The site on this target, an FtsK gamma domain-containing protein from Anaerolineae, poses a problem of mixed chemistry. Isoleucines along a helix and a nonpolar stretch of loop offer surface to bury, but they sit among arginines, lysines, glutamines and a glutamate. A binder has to cover the greasy parts without stranding the polar groups beside them.

Target sequence: MNSTTNFEVTQDVRQKVIKFVIQNGFITNRQCRLLLGIGYGQAIALFRKLVESGELIREGKTSSVRYRLPIK

Starting binder, a nanobody (VHH): QVQLVESGGGLVQAGGSLRLSCAASRRLSNVILLAWFRQAPGKEREFVAKIEDSDGSTTYGDSVKGRFTISRDKGKNTVYLQMDSLKPEDTAVYYCAALLKDSGSSSGRVNVYWGQGTQVTVSS

Predicted complex (target, then binder):
């Protein structure tokens, strides 16, 4: 976790997260951190971008938040 | 815009086979992967299979592994799902999905497109 200079939301990062959601139905902050090797705040920032872009939708209450694909 | 249309669903006896097709309304460009999902009454939509555009690698849900095969014809914009050894538990509406890169975008955004679904019913 300590070899990168900056975390950047690249095309590869977006694809990796979306592929995980396709296969698993949803992704949580903890799963995202494990998947990408990033910190809590970085995962929050990433999810915010993906929700704002419409790539994911946020579900659940504060302690049970998870992210799914938009269906439609 | 992209429209996906599934076909090949129907009624089949347990132990039987069906082949689903999914055709796009136009040539698919910037494909990341193609996938099949299913949804039985009263259940959440469930991952069935995916095929990566880059290397053709495939992944299957545990409940269908060994019985279902996803394949693709890049030249015809078509993805297939061969379903063998069908069980009553496979009864569902089957949806194809395409994950595409947003062409011409520097943001790196991705888009998921869904088909309308085709009914598969497996009788005992």

Nothing here has been measured: the structures and all effects on binding are computed. Residues are numbered sequentially along each chain, without an antibody numbering scheme.

In the starting model, the nanobody uses its three binding loops (CDR1, CDR2 and CDR3) and part of its framework. Each trial makes one or more substitutions in the best design so far, the incumbent, and is compared with it.

## Trial 1: Positions 59 and 109

T59D+R109K is expected to enhance affinity. In CDR2, Thr59 only grazes the target's Gln23, whereas Asp59 rests against it and forms a hydrogen bond, a natural pairing of carboxylate and amide. In CDR3, Lys109 keeps the arginine's hydrogen bond to the backbone of target Ser53 and its contact with Glu55, but no longer packs against Ser53. The new bond is a plausible source of the gain, though the two effects cannot be separated. Both substitutions enter the incumbent.

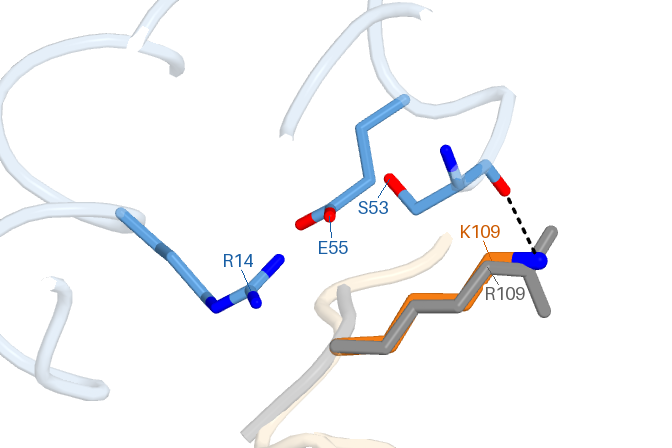
R109K beside target Arg14, Ser53 and Glu55, with the old side chain in gray, the new one in orange and target residues in blue. Each close-up shows one of several predicted models, with close polar atoms joined by dashes; the text goes by what most predictions agree on, which may be fewer bonds.

## Trial 2: Tyrosine at 109

With K109Y, predicted affinity decreases sharply. The variant cannot be placed on the target with confidence, so there are no new contacts to read. Lysine and arginine both offer a flexible, positive chain near the target's Glu55 and a donor for the Ser53 backbone, a role that a stiff, neutral ring probably fills poorly. Lys109 stays.

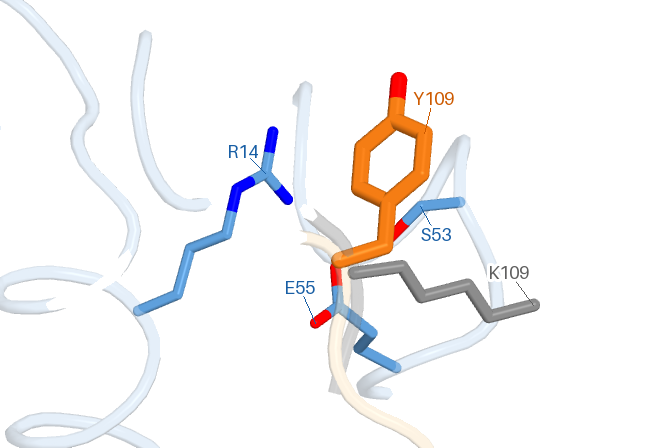
K109Y with target Arg14, Ser53 and Glu55.

## Trial 3: Tyrosine at 52

E52Y is predicted to destabilize the complex severely. The incumbent's Glu52, in CDR2, forms a salt bridge with target Lys19. The variant has no reliable binding geometry, but tyrosine removes the negative charge and adds bulk, and either could be costly. The glutamate remains.

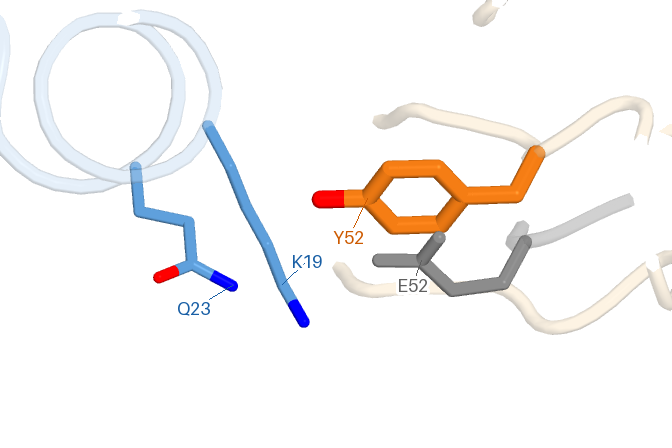
E52Y with target Lys19 and Gln23.

## Trial 4: Positions 59 and 99

D59G+L99M is expected to reduce affinity greatly. Glycine lacks the side chain with which Asp59 engages target Gln23. In CDR3, methionine replaces a branched leucine that lies against the target's Ile18 and Ile22 with a longer, more flexible chain. No trustworthy model of the complex emerges, and the blame cannot be divided. Neither substitution is kept.

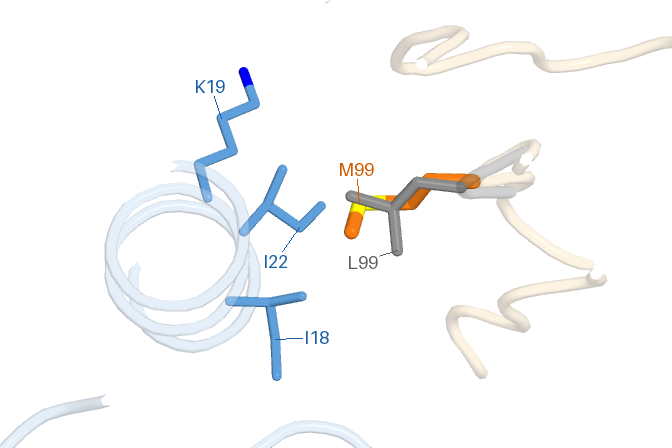
L99M with target Ile18, Lys19 and Ile22, the variant superimposed on the earlier design's pose.

## Trial 5: Tyrosine at 59

Predicted affinity falls steeply with D59Y, and the binder's placement is again uncertain. Losing the hydrogen bond to target Gln23 seems an incomplete explanation, since the starting threonine also lacks it and still gives a defined interface. The ring may simply be too large for this spot. Asp59 is retained.

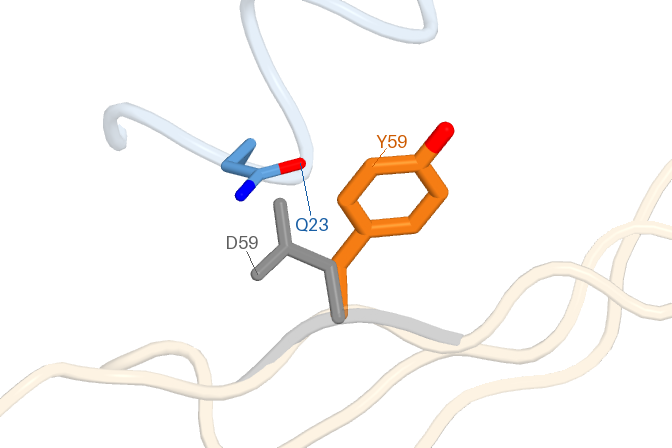
D59Y near target Gln23, with the variant overlaid on the earlier design's pose.

## Trial 6: Aspartate at 108

G108D leaves predicted affinity essentially unchanged. Gly108 in CDR3 makes a backbone hydrogen bond to target Gln11; Asp108 instead leans on Arg14, without forming a salt bridge. Nearby, the binder's Val110 also gains contact with Arg14, while Lys109 trades its hydrogen bond to the Ser53 backbone for packing on that residue. Gains and losses appear to cancel, and the incumbent stands.

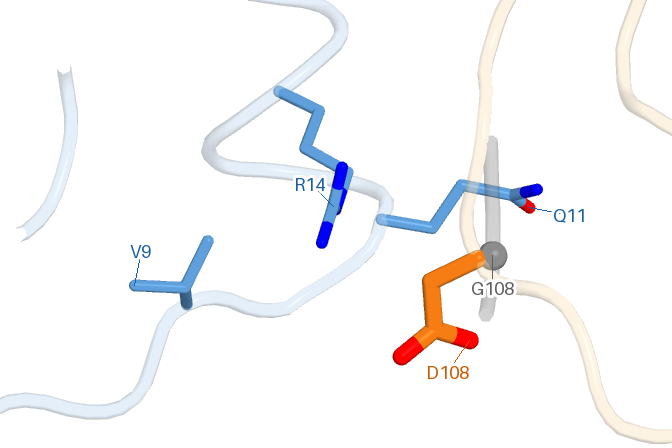
G108D with target Val9, Gln11 and Arg14.

## Trial 7: Positions 107 and 108

S107N+G108V is predicted to destabilize the complex. Ser107 in CDR3 has a backbone hydrogen bond to target Arg14, but Asn107 makes no consistent contact. Val108 touches Arg14 and gives up the glycine's bond to Gln11. Aspartate made a similar trade at 108 without a net cost, so the problem may be the lost bond at 107 or valine's branching, which restricts the backbone. The pair is dropped.

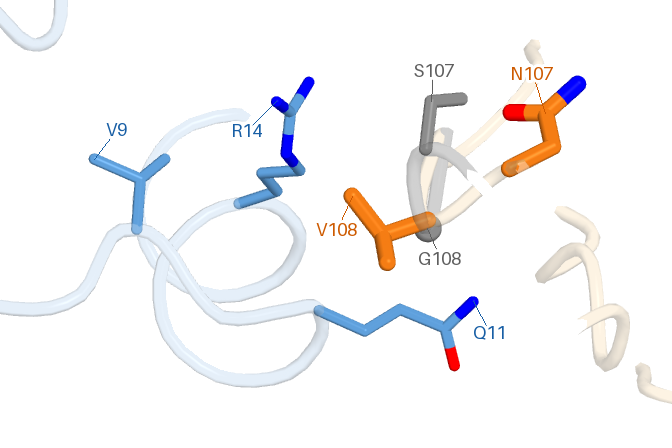
S107N+G108V with target Val9, Gln11 and Arg14.

## Trial 8: Aspartate at 52

E52D is expected to reduce affinity. Both acids form the salt bridge with target Lys19, so the contacts alone do not explain the difference. Aspartate is a methylene shorter and may reach the lysine with poorer geometry. Together with the tyrosine result, this suggests that both charge and length matter here, and Glu52 stays.

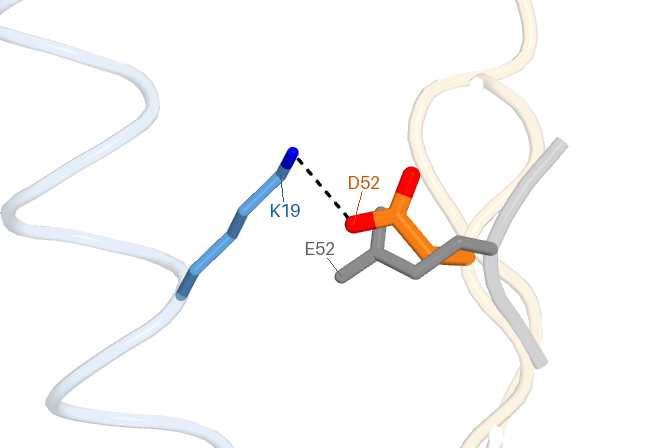
E52D with target Lys19.

## Trial 9: Tyrosine at 112

Predicted affinity increases with V112Y. Val112 in CDR3 touches only the target's Leu69. Tyrosine keeps that contact, extends across Ile18, Glu55 and Pro70, and hydrogen-bonds to the Glu55 backbone. A ring tipped with a hydroxyl seems well matched to a nonpolar patch with a polar edge. The binder's Leu99 loses contact with Ile18 and Lys109 loses its bond to Ser53, but the variant becomes the incumbent.

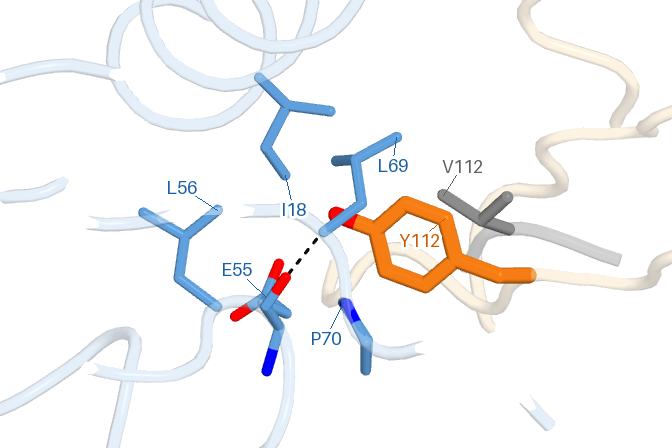
V112Y with target Ile18, Glu55, Leu56, Leu69 and Pro70.

## Trial 10: Positions 33 and 108

L33F+G108A is predicted to destabilize the complex substantially, and it yields no dependable structure. Leu33 in CDR1 sits against target Lys19 and Ile22, while Gly108 now only brushes Gln11 and Arg14. Because position 108 accepted the larger aspartate earlier, crowding by Phe33 is the likelier cause, though it is not tested alone. Both substitutions are discarded.

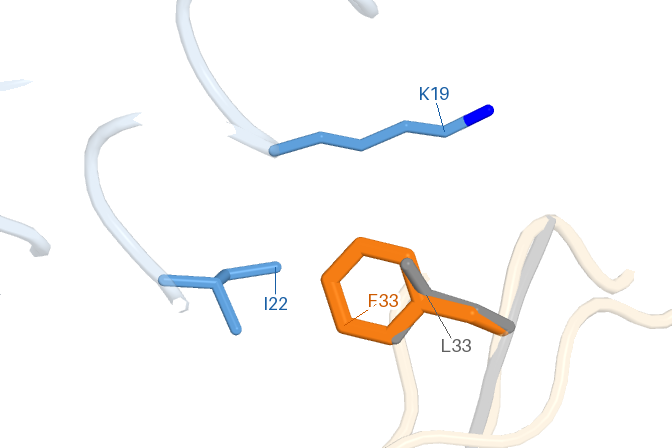
L33F with target Lys19 and Ile22, the variant superimposed on the earlier design's pose.

## Trial 11: Positions 107 and 109

S107Y+K109M brings a large decrease in predicted affinity. In the incumbent, Ser107 hydrogen-bonds to target Arg14 through both backbone and side chain, and Lys109 lies against Glu55. The variant puts a bulky ring in place of the serine and removes the positive charge beside the target's glutamate. Either could matter, and the modelled complex is too uncertain to say which. The incumbent is unchanged.

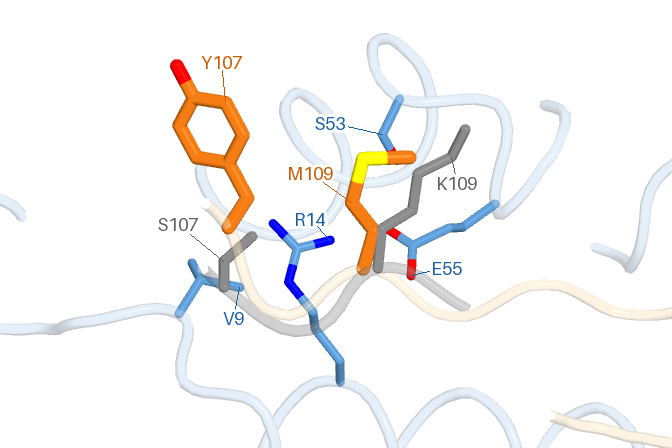
S107Y+K109M with target Val9, Arg14, Ser53 and Glu55.

## Trial 12: Positions 107 and 112

S107E+Y112I is expected to enhance affinity. Glu107 preserves the backbone hydrogen bond to target Arg14 and upgrades the side-chain interaction to a salt bridge. Ile112 covers much less than tyrosine, keeping only Pro70, but other binder residues make up ground: Leu99 returns to Ile18, Lys109 regains its bond to the Ser53 backbone, and Val110 packs against Glu55.

The smaller side chain may let the loop settle while the glutamate secures it, although neither substitution can be credited alone. Both are carried forward.

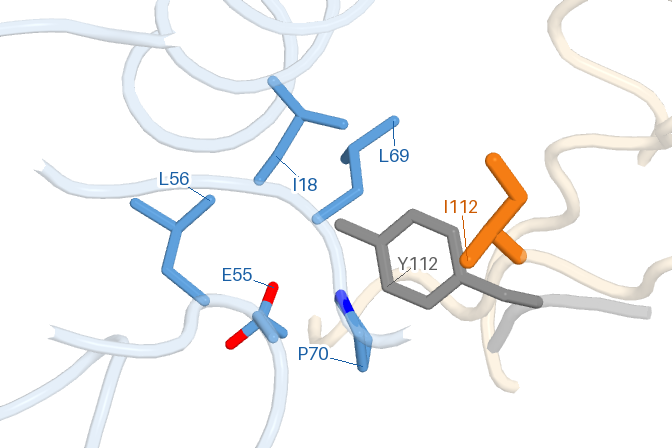
Y112I with target Ile18, Glu55, Leu56, Leu69 and Pro70.

## Trial 13: Histidine at 50

Predicted affinity decreases with K50H. Lys50 in CDR2 rests against target Gln23, and histidine keeps that contact while adding a hydrogen bond. The contacts therefore do not account for the loss. A rigid ring may fit less comfortably than an aliphatic chain, and a new hydrogen bond need not repay the cost of displacing water. Lys50 remains.

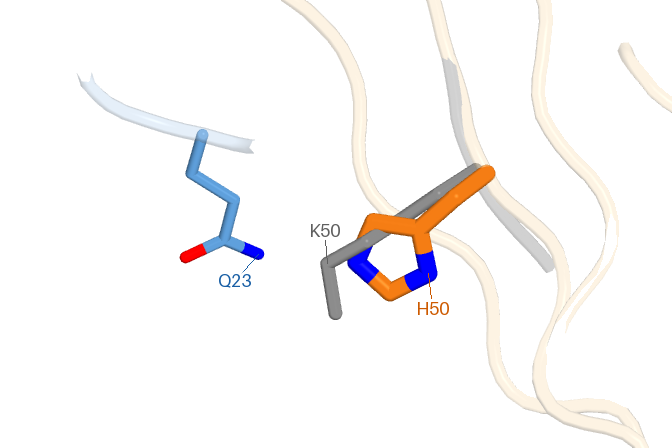
K50H with target Gln23.

## Trial 14: Positions 107 and 110

E107Y+V110Q is predicted to destabilize the complex. Tyr107 lies against target Arg14 but makes neither the salt bridge nor the backbone hydrogen bond. Further along CDR3, Gln110 retains the backbone bond to Glu55, yet exchanges valine's packing on Ile18 and Glu55 for contact with Gln15. Losing a charge pair and uncovering a nonpolar residue could both contribute. Neither substitution is adopted.

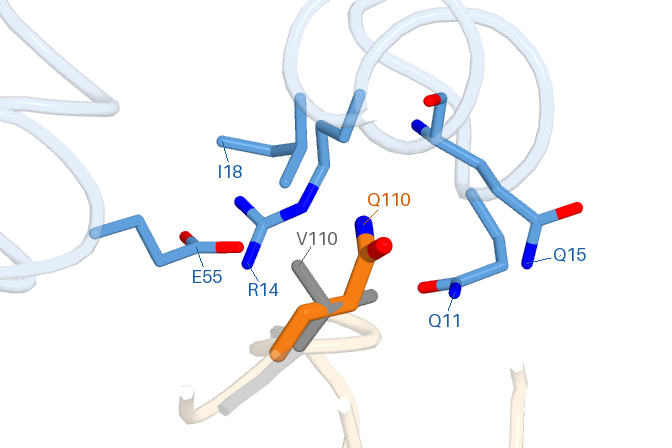
V110Q with target Gln11, Arg14, Gln15, Ile18 and Glu55.

## Trial 15: Positions 33 and 107

L33E+E107D is expected to reduce affinity drastically, leaving no well-defined complex. Glutamate at 33 might look like a partner for target Lys19, but it puts a charge where leucine covers Ile22. Aspartate at 107 shortens the side chain that reaches Arg14. These are possible costs that the trial cannot separate, and the incumbent keeps Leu33 and Glu107.

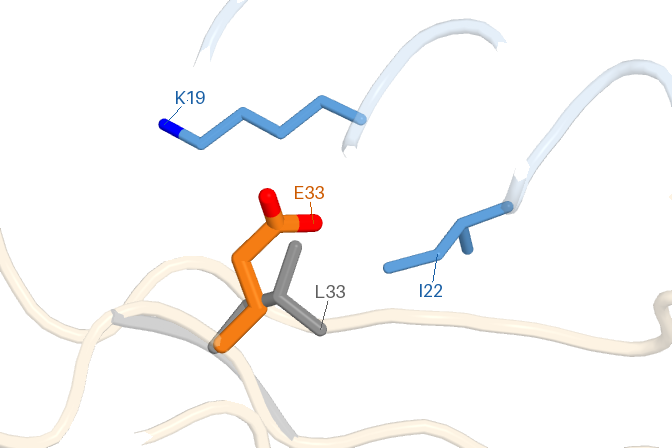
L33E with target Lys19 and Ile22, the variant overlaid on the earlier design's pose.

## Trial 16: Positions 32 and 50

I32N+K50L makes little difference to predicted affinity. In CDR1, Asn32 keeps isoleucine's contact with target Gln15 and adds a hydrogen bond, while Leu50 touches Lys19 as well as Gln23. Elsewhere on the binder, Glu52 gains packing on Lys19, Lys101 reaches Gln15, and the Lys109 backbone bonds to Gln11. Val110 loses its packing on Glu55. The richer set of contacts brings no net benefit, so the incumbent stays.

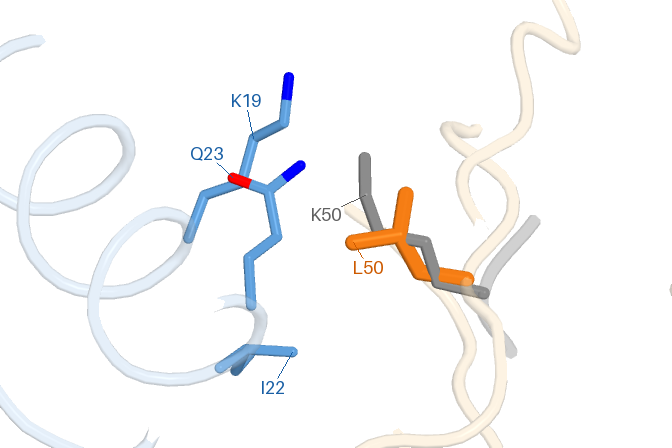
K50L with target Lys19, Ile22 and Gln23.

## Trial 17: Leucine at 110

V110L is predicted to stabilize the complex. Leucine keeps the backbone hydrogen bond to target Glu55 and the contact with Ile18, while its remaining packing shifts from Glu55 to Arg14 and Gln15. The longer hydrocarbon probably fits better along the helix, where even polar side chains offer nonpolar stems. Gln110 also reached Gln15, but it left Ile18. Leu110 joins the incumbent.

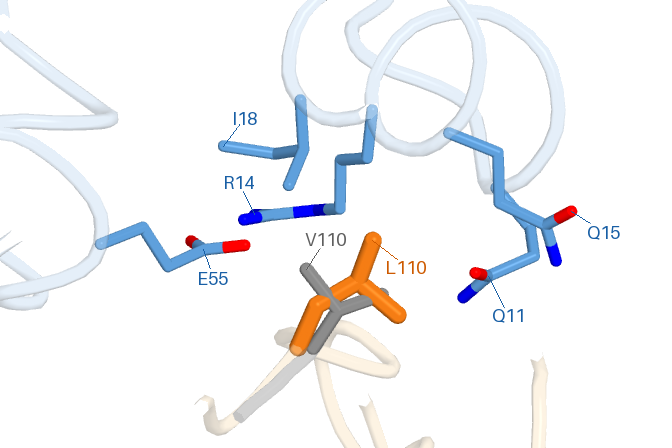
V110L with target Gln11, Arg14, Gln15, Ile18 and Glu55.

## What this target wants

The best design overall carries T59D+S107E+R109K+V110L+V112I relative to the start. Its predicted affinity is much higher, and its interface is modelled with confidence.

Final sequence: QVQLVESGGGLVQAGGSLRLSCAASRRLSNVILLAWFRQAPGKEREFVAKIEDSDGSTDYGDSVKGRFTISRDKGKNTVYLQMDSLKPEDTAVYYCAALLKDSGSSEGKLNIYWGQGTQVTVSS

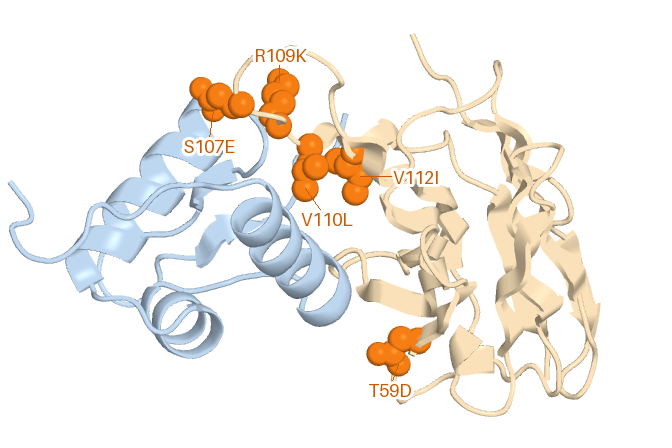
The final complex, with the target in pale blue, the binder in pale orange and side chains that differ from the start as orange spheres.

The predictions favor nonpolar cover for the target's helix. The binder's Leu99 and Leu110 meet Ile18, while Leu33, Phe37 and Phe47 meet Ile22. Along the target's loop, the binder's Ile112 and Trp114 cover Leu69 and Pro70, and Trp114 and Arg45 touch Ile71. Tyrosine at 112 is also predicted to improve on valine. The framework contacts are never varied, so their importance is inferred from the structure alone.

Around this core, the models favor acids with enough reach: binder Glu52 for target Lys19, Glu107 for Arg14, and the untested Glu44 for Arg66 and Arg68. They also favor a small acceptor, Asp59, for target Gln23, and a flexible positive side chain at binder position 109 near Ser53 and Glu55. Backbone hydrogen bonds from binder residues 107, 108 and 110 hold CDR3 to target Arg14, Gln11 and Glu55.

The clearest things to avoid, by these predictions, are tyrosine at binder positions 52, 59 or 109, a shorter acid at 52, and histidine at 50. Replacing Leu33 or Leu99, putting tyrosine at 107 and making 110 polar also look risky, though that evidence comes only from paired substitutions. Extra contacts do not reliably raise predicted affinity; the models favor side chains whose length, shape and charge match the surface they face.